# Reading an antibody interface on orotate phosphoribosyltransferase, swap by swap

The starting design is an antibody Fv, a heavy and a light variable domain, modelled against orotate phosphoribosyltransferase, an enzyme of pyrimidine biosynthesis.

Target: MPVNPEYRSRLLELIRREAVRLGEVKLSKGSTSPYYIDCRMVTTHPEGAFLLGEVILDMLEGMAVDAIGGPTLGADPIVGAVCYASYCRNRPLPGFIVRKAAKEHGLQKMIEGHLRPGANVVVVEDVLTTGGSVLEAIGEIVKAGGKVVQIIGIVDRLQGARERFEAAGHRFTPIFTKTDLGLQ

Starting design: VH: EVQLLESGGGVVQPGGSLRLSCAASGFTFSSSVMNWVRQAPGRGLEWVSAILGNGAYTYYADSVKGRFTISRDNSKNTLYLQMNSLRAEDTAVYYCAKLFASEGEDDPSRFTNYWGQGTLVTVSS VL: DIVMTQSPLSLPVTPGEPASISCRSSQSLYSSIVGNALDWYLQKPGQSPQLLIYLASNRASGVPDRFSGSGSGTDFTLKISRVEAEDVGVYYCMQTFTNPFTFGQGTRLEIK

A model of the two together, with the target as the first chain:
């Protein structure tokens, strides 16, 4: 099924209203930006959580997916929203969270939640810049026996993440790019 | 040599309207966030409004929201501020300013900002 | 709105001596995306304002290295290591953490 166009449109407007913020940001490689995108203003918004759950499940329709997860903290509310929506549709999709490496090492568990060896996994993130944190999370998922079938971002800033994901053999589908938001 | 030149200031009665203009040169106007900042006589600075380079996003201080409209014409390198329902507390020098570097700019000169000389708006009965 | 409070409001200084200006915000200006969203400006007598420091600690282009910014969260400091005659004017901090952007009330630096 295609993504519900009303929900996609409402999500776009919510991102424009709540997430796009004016302010000087230093980008990688020494350049700057006069705006930034804080998608947590949407992922922790009641309407945003509802719309993300519905939109992402529509994007996954027809795919064999066993779990959804992503790197903390940007992915955490997205995973929760999708888990909730999946139960409401009677097609439960368990979630997990990938921790960043802490000061402890060795036997420290990097995956929290529901991930079984052999699972087909969708990886989510709120804003994609270079894609580095997602690729690190994918490394941990593969170590745990997961098979990444799709990467989904809420907003792709068009800063090289797609190219890196595709070079690593992963499918990437952002819900929106910065161009969809009317940003330069 | 960046230049920002404001015009359109003057004396107006409460409830009146005025449109400020700012002619810009010496930088890529269409990729620059532009701002209005005001300073009441003998007082400090107050940020008023901003607009992104392509005009897609506008921002306002609460004190002017609903009364002022920022806009731009990139073909004329001109920034505007339409001021309606003017009040005595709107009396100030209004500055046109580029407060942030352009998107993706890597020129060392981008680490400064630019201001016009300002135009005086006086709201009195 | 975020209230920005500067101290002192008046700062007489002997040329060649250091100066320090404090700026406090009513809430944290730290963002994990941008860092500390606090800028410093100087308005010299009869002139428009000019940027000195952006994002708490970065000197703007053309600003002498005797100016430095520090601080985080709610407490920020502008330092001038050796005040010169051309440094006279009113100094403002401005937060860019959230709309509307807000300025401190200003610090007038004067030569004794």
């Amino acid at each position: 099924m295609p993504v519900n166009p009303e929900y996609r449109s409402r999500l776009l407007e919510l991102i424009r209203r709540e997430a796009v913020r004016l302010g000087e940001v230093k980008l990688s490689k020494g350049s700057t930006s006069p705006y930034y995108i804080d998608c947590r203003m949407v992922t922790t918004h009641p309407e945003g959580a509802f719309l993300l759950g519905e939109v992402i499940l529509d994007m996954l329709e027809g795919m064999a997916v066993d779990a959804i997860g992503g790197p903390t903290l940007g992915a955490d509310p997205i995973v929760g929203a999708v888990c909730y929506a999946s139960y409401c549709r009677n097609r439960p999709l368990p979630g997990f969270i990938v921790r960043k490496a802490a000061k402890e090492h060795g036997l420290q568990k990097m995956i929290e939640g529901h991930l079984r060896p052999g699972a087909n996994v969708v990886v989510v993130e709120d804003v994609l810049t270079t894609g580095g944190s997602v690729l690190e999370a994918i490394g941990e998922i593969v170590k745990a026996g997961g098979k990444v079938v799709q990467i989904i971002g809420i907003v792709d800033r068009l800063q090289g993440a797609r190219e890196r994901f595709e070079a690593a053999g992963h499918r990437f589908t952002p819900i929106f790019t910065k161009t969809d938001l009317g940003l330069q | 040599e960046v230049q920002l030149l404001e015009s359109g200031g003057g004396v107006v009665q409460p409830g009146g309207s005025l449109r400020l203009s700012c002619a810009a040169s010496g930088f890529t106007f269409s990729s620059s966030v532009m701002n209005w900042v005001r300073q009441a006589p003998g007082r400090g600075l107050e940020w008023v409004s901003a607009i992104l380079g392509n005009g897609a996003y506008t921002y306002y201080a609460d004190s002017v929201k609903g009364r002022f409209t920022i806009s731009r014409d990139n073909s004329k390198n001109t920034l505007y501020l339409q001021m309606n329902s003017l009040r005595a507390e709107d009396t100030a020098v209004y500055y046109c300013a580029k407060l942030f570097a352009s998107e993706g700019e890597d020129d060392p000169s981008r680490f400064t900002n630019y201001w016009g000389q300002g135009t005086l708006v006086t709201v009195s009965s | 709105d975020i209230v920005m409070t500067q101290s002192p409001l008046s700062l007489p200084v002997t040329p060649g001596e250091p100066a320090s200006i404090s700026c406090r915000s009513s809430q944290s200006l730290y963002s994990s995306i941008v860092g500390n969203a606090l800028d410093w400006y100087l308005q010299k007598p009869g002139q428009s304002p000019q940027l000195l420091i952006y994002l708490a600690s970065n000197r703007a282009s053309g600003v002498p290295d005797r100016f430095s910014g520090s601080g985080s969260g709610t407490d920020f400091t502008l330092k001038i290591s050796r005040v010169e005659a051309e440094d006279v004017g009113v100094y403002y901090c401005m937060q860019t953490f959230t709309n509307p952007f807000t300025f401190g009330q200003g610090t007038r630096l004067e030569i004794k």

Antibody residues carry H: for the heavy chain or L: for the light chain, and are numbered sequentially along each. Residues without a prefix belong to the target. Every structure here is computed, and the effect of each swap is inferred from how a model rates the interface, with nothing measured.

The Fv sits across the target's strands and loops from Val20 to Asp38. H:Val33, H:Leu52, H:Tyr59 and L:Phe101 gather around Leu22. CDR-H2 reaches toward the target's C-terminus, with H:Tyr57 lying against Arg16, Val20 and Leu183. CDR-H3 runs along Thr32 to Pro34 and forms a salt bridge from H:Glu103 to Arg157, while CDR-L1 covers Tyr36, Asp38 and Arg40.

Each variant is made from, and compared with, the best design so far, called the parent.

## L:Ser32Thr

What does L:Ser32Thr do in CDR-L1? Predicted affinity is about the same. Threonine keeps a hydroxyl and, like serine, hydrogen bonds to Arg40. The bond from L:Thr98 to Arg21 disappears at no evident net cost, and the parent stays.

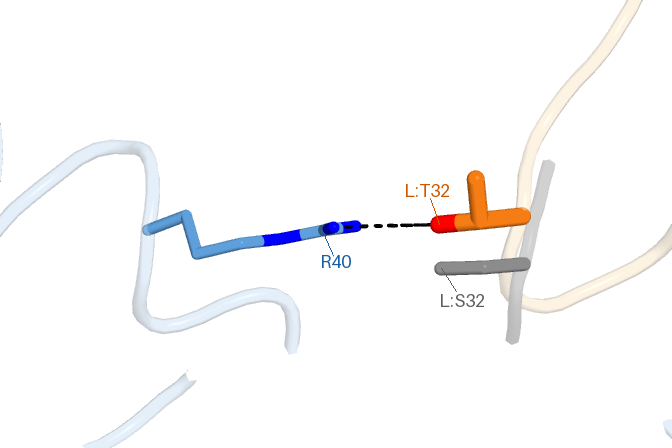
L:Ser32Thr beside Arg40, with the old side chain in gray, the new one in orange and target residues in blue. In every panel, a dashed line is a polar contact in that particular model; the text counts only contacts that most of the models share.

## H:Leu52Ile

Does H:Leu52Ile, which moves a branch point in CDR-H2, matter? It leaves predicted affinity essentially unchanged. Leucine rests against Leu22, whereas isoleucine only grazes Leu22, Gly182 and Leu183. The looser fit seems tolerable, perhaps because other residues still surround Leu22. The swap is not kept.

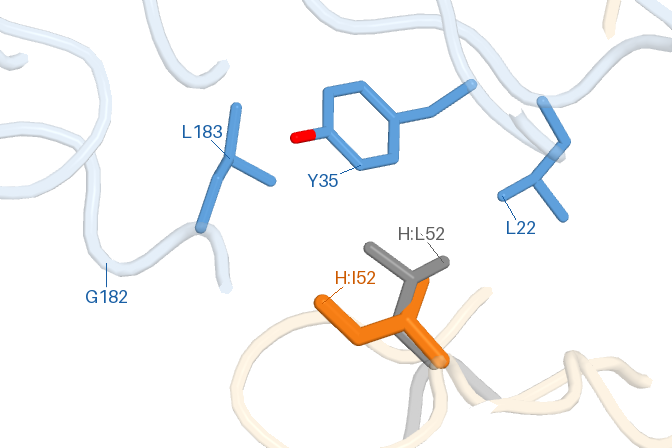
H:Leu52Ile with Leu22, Tyr35, Gly182 and Leu183.

## H:Ser31Asn/L:Tyr54Phe

What comes of pairing H:Ser31Asn in CDR-H1 with L:Tyr54Phe in the light framework? Predicted affinity holds steady. Asparagine makes fuller contact with Gln184 than serine does, and phenylalanine lies against Glu24 just as tyrosine does, so that contact needs no hydroxyl.

Elsewhere, H:Glu103 gains a hydrogen bond to Tyr35, but H:Gly104 loses its backbone bond to Thr32 and L:Asp39 comes near the similarly charged Glu24. Gains and losses may cancel, and neither swap is carried forward.

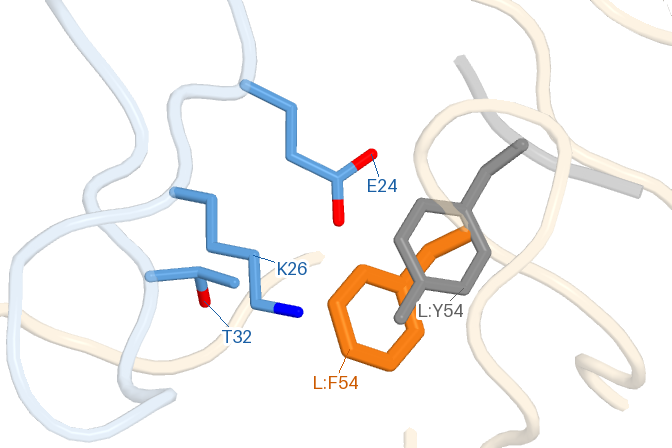
L:Tyr54Phe with Glu24, Lys26 and Thr32.

## H:Tyr57Asn/H:Ser102Tyr

How does the Fv respond to H:Tyr57Asn in CDR-H2 together with H:Ser102Tyr in CDR-H3? Predicted affinity is far lower, and the model cannot place the antibody reliably.

In the parent, H:Tyr57 spans Arg16, Val20 and Leu183 and hydrogen bonds to the backbone of Leu181, while H:Ser102 only brushes Thr32 and Pro34. Asparagine is probably too small to do the ring's job, though a bulky tyrosine could also disturb CDR-H3. The pair cannot separate these effects, and both swaps are dropped.

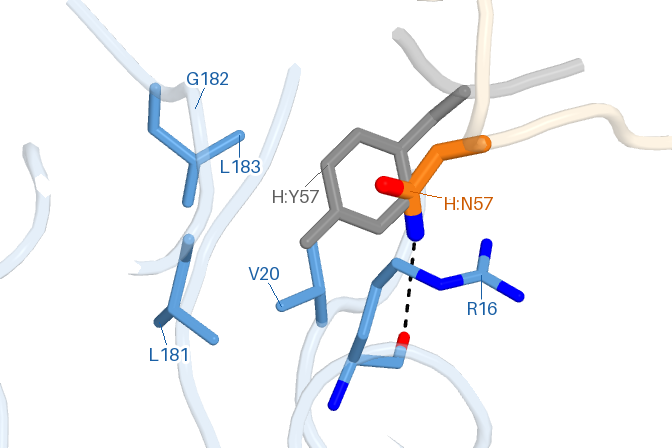
H:Tyr57Asn with Arg16, Val20 and Leu181 to Leu183.

## H:Tyr57Gln

And H:Tyr57Gln on its own? Predicted affinity is lower. Glutamine only skims Arg16, Val20, Leu181 and Leu183, and the bond to the Leu181 backbone is gone. New backbone bonding from H:Glu105 to Thr32 does not compensate.

This single swap shows that the tyrosine matters, and it stays. The site likely wants a broad ring to cover its nonpolar surface, with a polar tip for the backbone, and neither amide offers that combination.

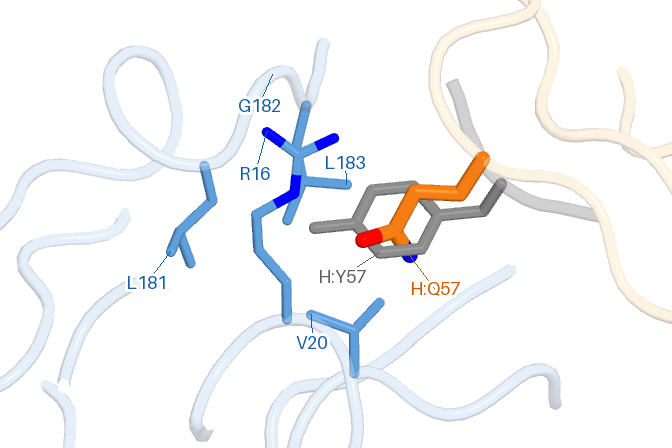
H:Tyr57Gln with Arg16, Val20 and Leu181 to Leu183.

## H:Asn54Ile/L:Thr96Leu

What happens with H:Asn54Ile in CDR-H2 and L:Thr96Leu in CDR-L3? The pair gives far lower predicted affinity, with no dependable binding pose.

The parent's H:Asn54 hydrogen bonds to the backbone of Gly182 and leans on Gln184. An isoleucine side chain cannot make that bond. L:Thr96 sits at the fringe of Leu22 and Gly23, where a larger leucine might crowd the interface. Either swap could be responsible, and both are discarded.

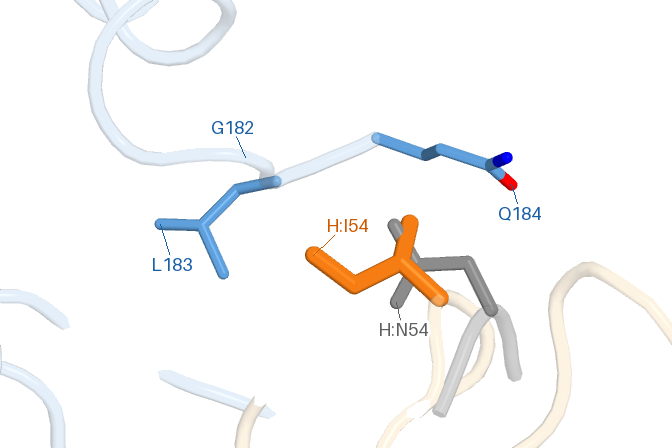
H:Asn54Ile with Gly182, Leu183 and Gln184.

## H:Gly53Leu

What does adding a side chain to CDR-H2 with H:Gly53Leu do? Predicted affinity is higher. Glycine has only a glancing contact with Gln184, while leucine settles against Tyr35. Its neighbor H:Leu52 now reaches Tyr35 too, H:Glu103 hydrogen bonds to that tyrosine, and H:Glu105 pairs with the Thr32 backbone.

Some contacts go, including the bond from H:Glu103 to Ser33. Covering an aromatic ring with nonpolar side chains plausibly outweighs them. This variant becomes the parent.

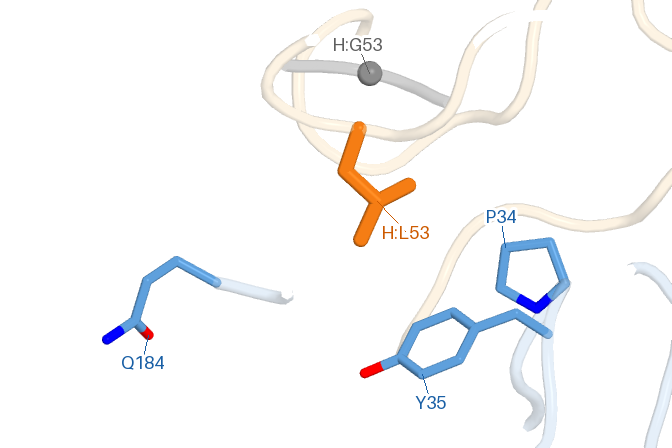
H:Gly53Leu with Pro34, Tyr35 and Gln184.

## H:Ala56Glu/H:Ala101Pro

How do H:Ala56Glu in CDR-H2 and H:Ala101Pro in CDR-H3 fare? Together they give higher predicted affinity. Alanine at H:56 hardly reaches Arg16 or Gly182, but glutamate forms a salt bridge with the first and rests against the second. Nearby, H:Tyr57 gains a hydrogen bond to Arg16, and H:Leu53 extends its contacts to Leu183 and Gln184.

Proline keeps the contact with Thr32 but gives up alanine's backbone bond to Glu24, as expected of a residue with no backbone NH. The charge pair is the more obvious explanation, although this variant does not isolate it. Both swaps enter the parent.

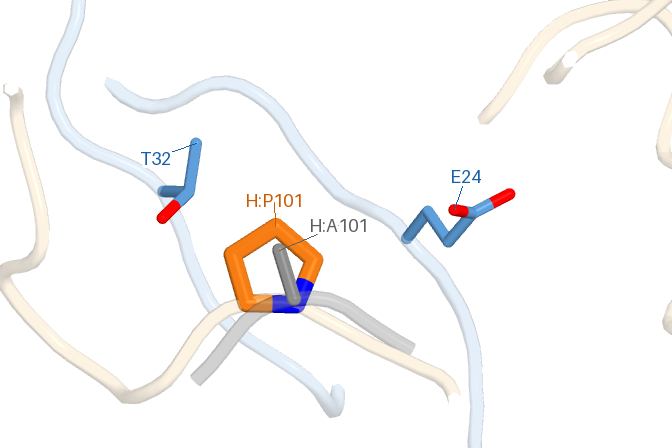
H:Ala101Pro with Glu24 and Thr32.

## L:Ser31Asn/L:Pro100Val

What about L:Ser31Asn in CDR-L1 with L:Pro100Val in CDR-L3? Predicted affinity comes out higher. Serine is only just in reach of Tyr36, whereas the longer asparagine lies against that ring and hydrogen bonds to Asp38.

Neither proline nor valine at L:100 holds a lasting contact with the target. Next door, however, L:Asn99 now bonds to the backbone of Val20 and nestles against Arg21, so removing proline may let the loop adjust. The two swaps share the credit, and both are carried forward.

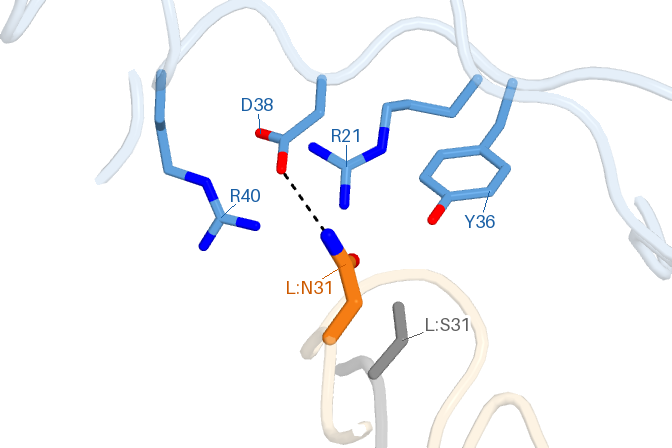
L:Ser31Asn with Arg21, Tyr36, Asp38 and Arg40.

## L:Asn58Trp/L:Asn99Lys

Where do L:Asn58Trp in CDR-L2 and L:Asn99Lys in CDR-L3 lead? To lower predicted affinity. L:Asn58 has no stable contact in this parent, and tryptophan adds only a brush with Lys26.

The larger change is at L:99. Asparagine bonds to the backbone of Val20 and Leu22 and fits against Arg21 and Leu22, and lysine trades all this for a bond to the backbone of Arg17. A short amide probably suits this strand better than a long, positive side chain. CDR-H2 also loosens its hold on Leu183 and Gln184. The cause is not isolated, and the parent is retained.

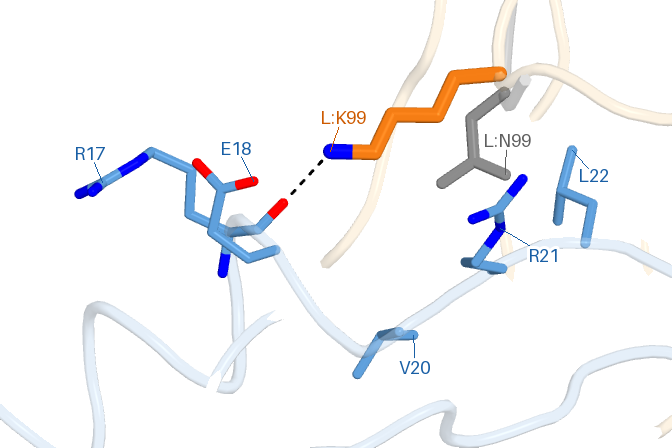
L:Asn99Lys with Arg17, Glu18, Val20, Arg21 and Leu22.

## H:Ser102Arg

Does H:Ser102Arg in CDR-H3 make a difference? Hardly any, in predicted affinity. Serine's backbone bond to Thr32 gives way to faint contacts with Thr32 and Pro34, and H:Asn54 loses its backbone pairing with Gln184.

The position evidently accepts at least one large side chain. That hints that losing H:Tyr57 was the main trouble in H:Tyr57Asn/H:Ser102Tyr, though arginine is not tyrosine. Serine stays.

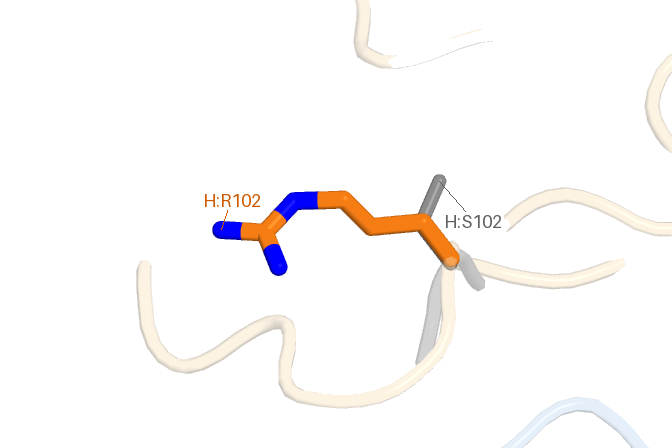
H:Ser102Arg, with no target residue close enough to be drawn.

## H:Pro101Ala/L:Phe101Leu

What follows from the reversion H:Pro101Ala combined with L:Phe101Leu in CDR-L3? Predicted affinity stays level. Alanine recovers its backbone bond to Glu24 and still meets Thr32, while leucine loses phenylalanine's contact with Leu22. H:Phe111 moves onto Glu24, and H:Glu105 lets go of the Thr32 backbone.

Unless the swaps offset each other, neither the proline nor the phenylalanine is essential. That would point to H:Glu56 as the source of the earlier gain. The parent is unchanged.

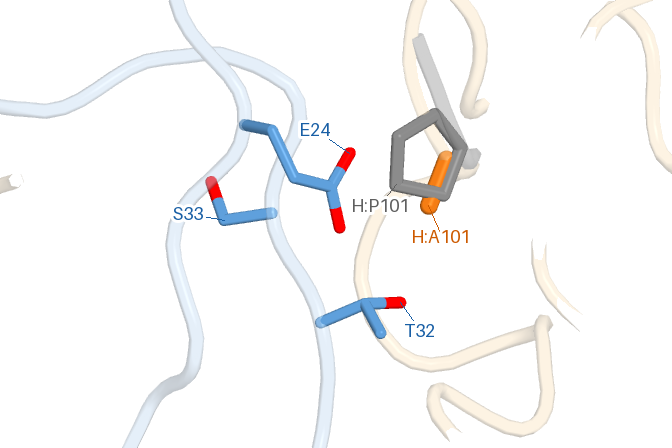
H:Pro101Ala with Glu24, Thr32 and Ser33.

## H:Glu105Ser

What is the effect of removing a charge from CDR-H3 with H:Glu105Ser? There is no appreciable shift in predicted affinity. Both residues pair with Thr32 backbone to backbone, and serine adds further backbone bonding to the same residue. Since the main chain makes the contact, the side chain probably matters little. The swap is left out.

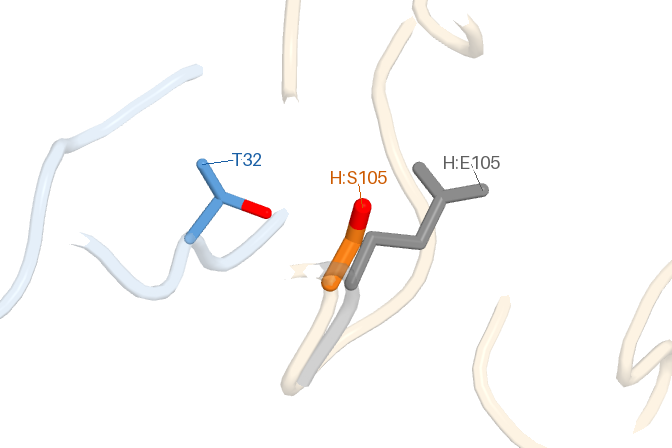
H:Glu105Ser beside Thr32.

## H:Glu103Arg/L:Asn31Leu

How do H:Glu103Arg in CDR-H3 and L:Asn31Leu in CDR-L1 play out? The variant has lower predicted affinity. Glutamate forms salt bridges with Arg157 and Lys178 and hydrogen bonds to Tyr35. Arginine instead puts a positive charge beside those positive residues and loses Tyr35, although it reaches the backbone of Gln184.

Leucine at L:31 cannot bond to Asp38 and only grazes Arg21 and Tyr36. CDR-H2 also sheds contacts along Leu181 to Gln184. Both swaps remove well-matched polar chemistry, so either or both may be at fault, and neither is kept.

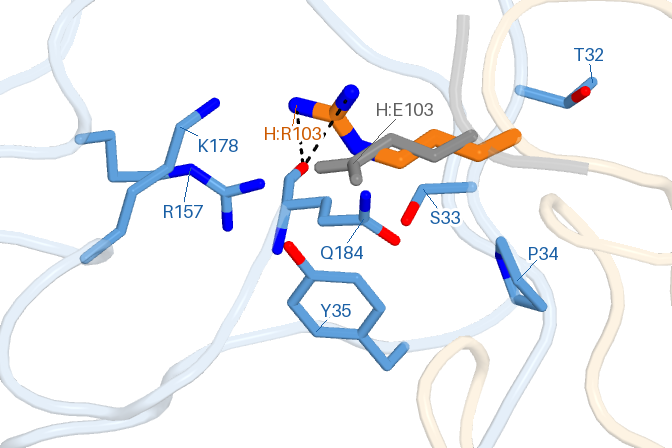
H:Glu103Arg with Pro34, Tyr35, Arg157, Lys178 and Gln184.

## L:Phe101Met

What does L:Phe101Met do in CDR-L3? Predicted affinity is comparable to the parent's. Methionine is flexible and nonpolar, and it preserves the contact with Leu22. Taken with the leucine variant, this suggests that the position does not need an aromatic ring. Phenylalanine remains.

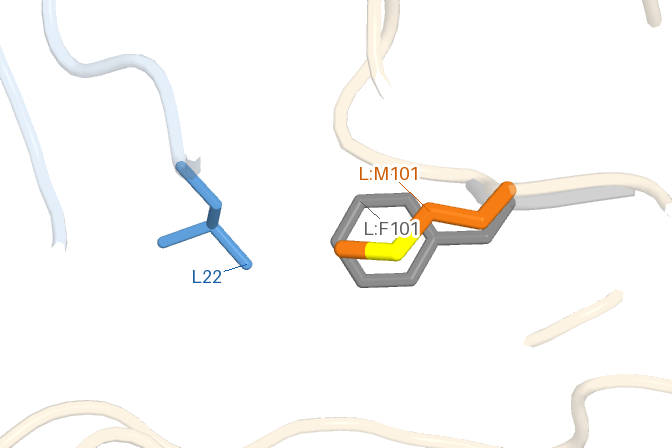
L:Phe101Met beside Leu22.

## What this target wants

The best design is the one reached with L:Ser31Asn/L:Pro100Val, which also carries H:Gly53Leu and H:Ala56Glu/H:Ala101Pro. Its predicted affinity is far higher than that of the start, and the model is confident in its interface.

Final design: VH: EVQLLESGGGVVQPGGSLRLSCAASGFTFSSSVMNWVRQAPGRGLEWVSAILLNGEYTYYADSVKGRFTISRDNSKNTLYLQMNSLRAEDTAVYYCAKLFPSEGEDDPSRFTNYWGQGTLVTVSS VL: DIVMTQSPLSLPVTPGEPASISCRSSQSLYNSIVGNALDWYLQKPGQSPQLLIYLASNRASGVPDRFSGSGSGTDFTLKISRVEAEDVGVYYCMQTFTNVFTFGQGTRLEIK

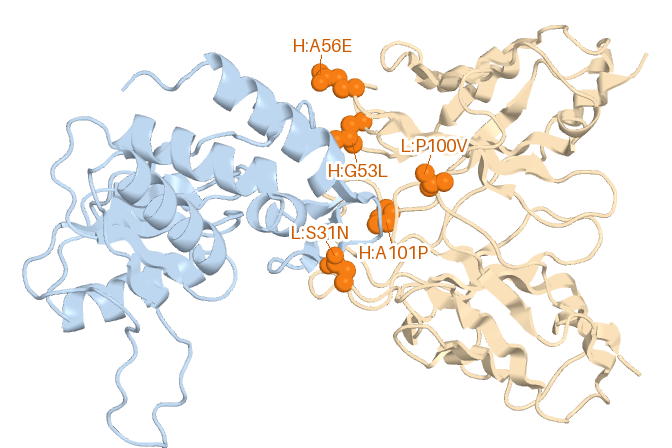
The whole final complex, with the target in pale blue, the binder in pale orange and the side chains that differ from the start as orange spheres.

The clearest preferences, each backed by a single swap, lie in CDR-H2. The predictions favor tyrosine at H:57, spanning Arg16, Val20 and the target's C-terminal residues, and a nonpolar leucine at H:53 to cover Tyr35.

Paired swaps point, less firmly, to acids facing the target's basic residues: H:Glu56 for Arg16, and H:Glu103 for Arg157 and Lys178. They also favor asparagine where a short side chain can hydrogen bond, at H:54 to the Gly182 backbone, L:31 to Asp38 and L:99 to the backbone of Val20 and Leu22. L:Val100 accompanies a gain without a steady target contact of its own.

Nonpolar residues surround Leu22, with some latitude at H:52 and L:101. CDR-H3 holds Thr32 largely through its backbone, which may explain the tolerance seen at H:101, H:102 and H:105. The changes that the predictions argue against are replacing the H:57 ring with an amide, putting a positive charge at H:103, and exchanging the bonding asparagines for hydrophobic or long, charged side chains.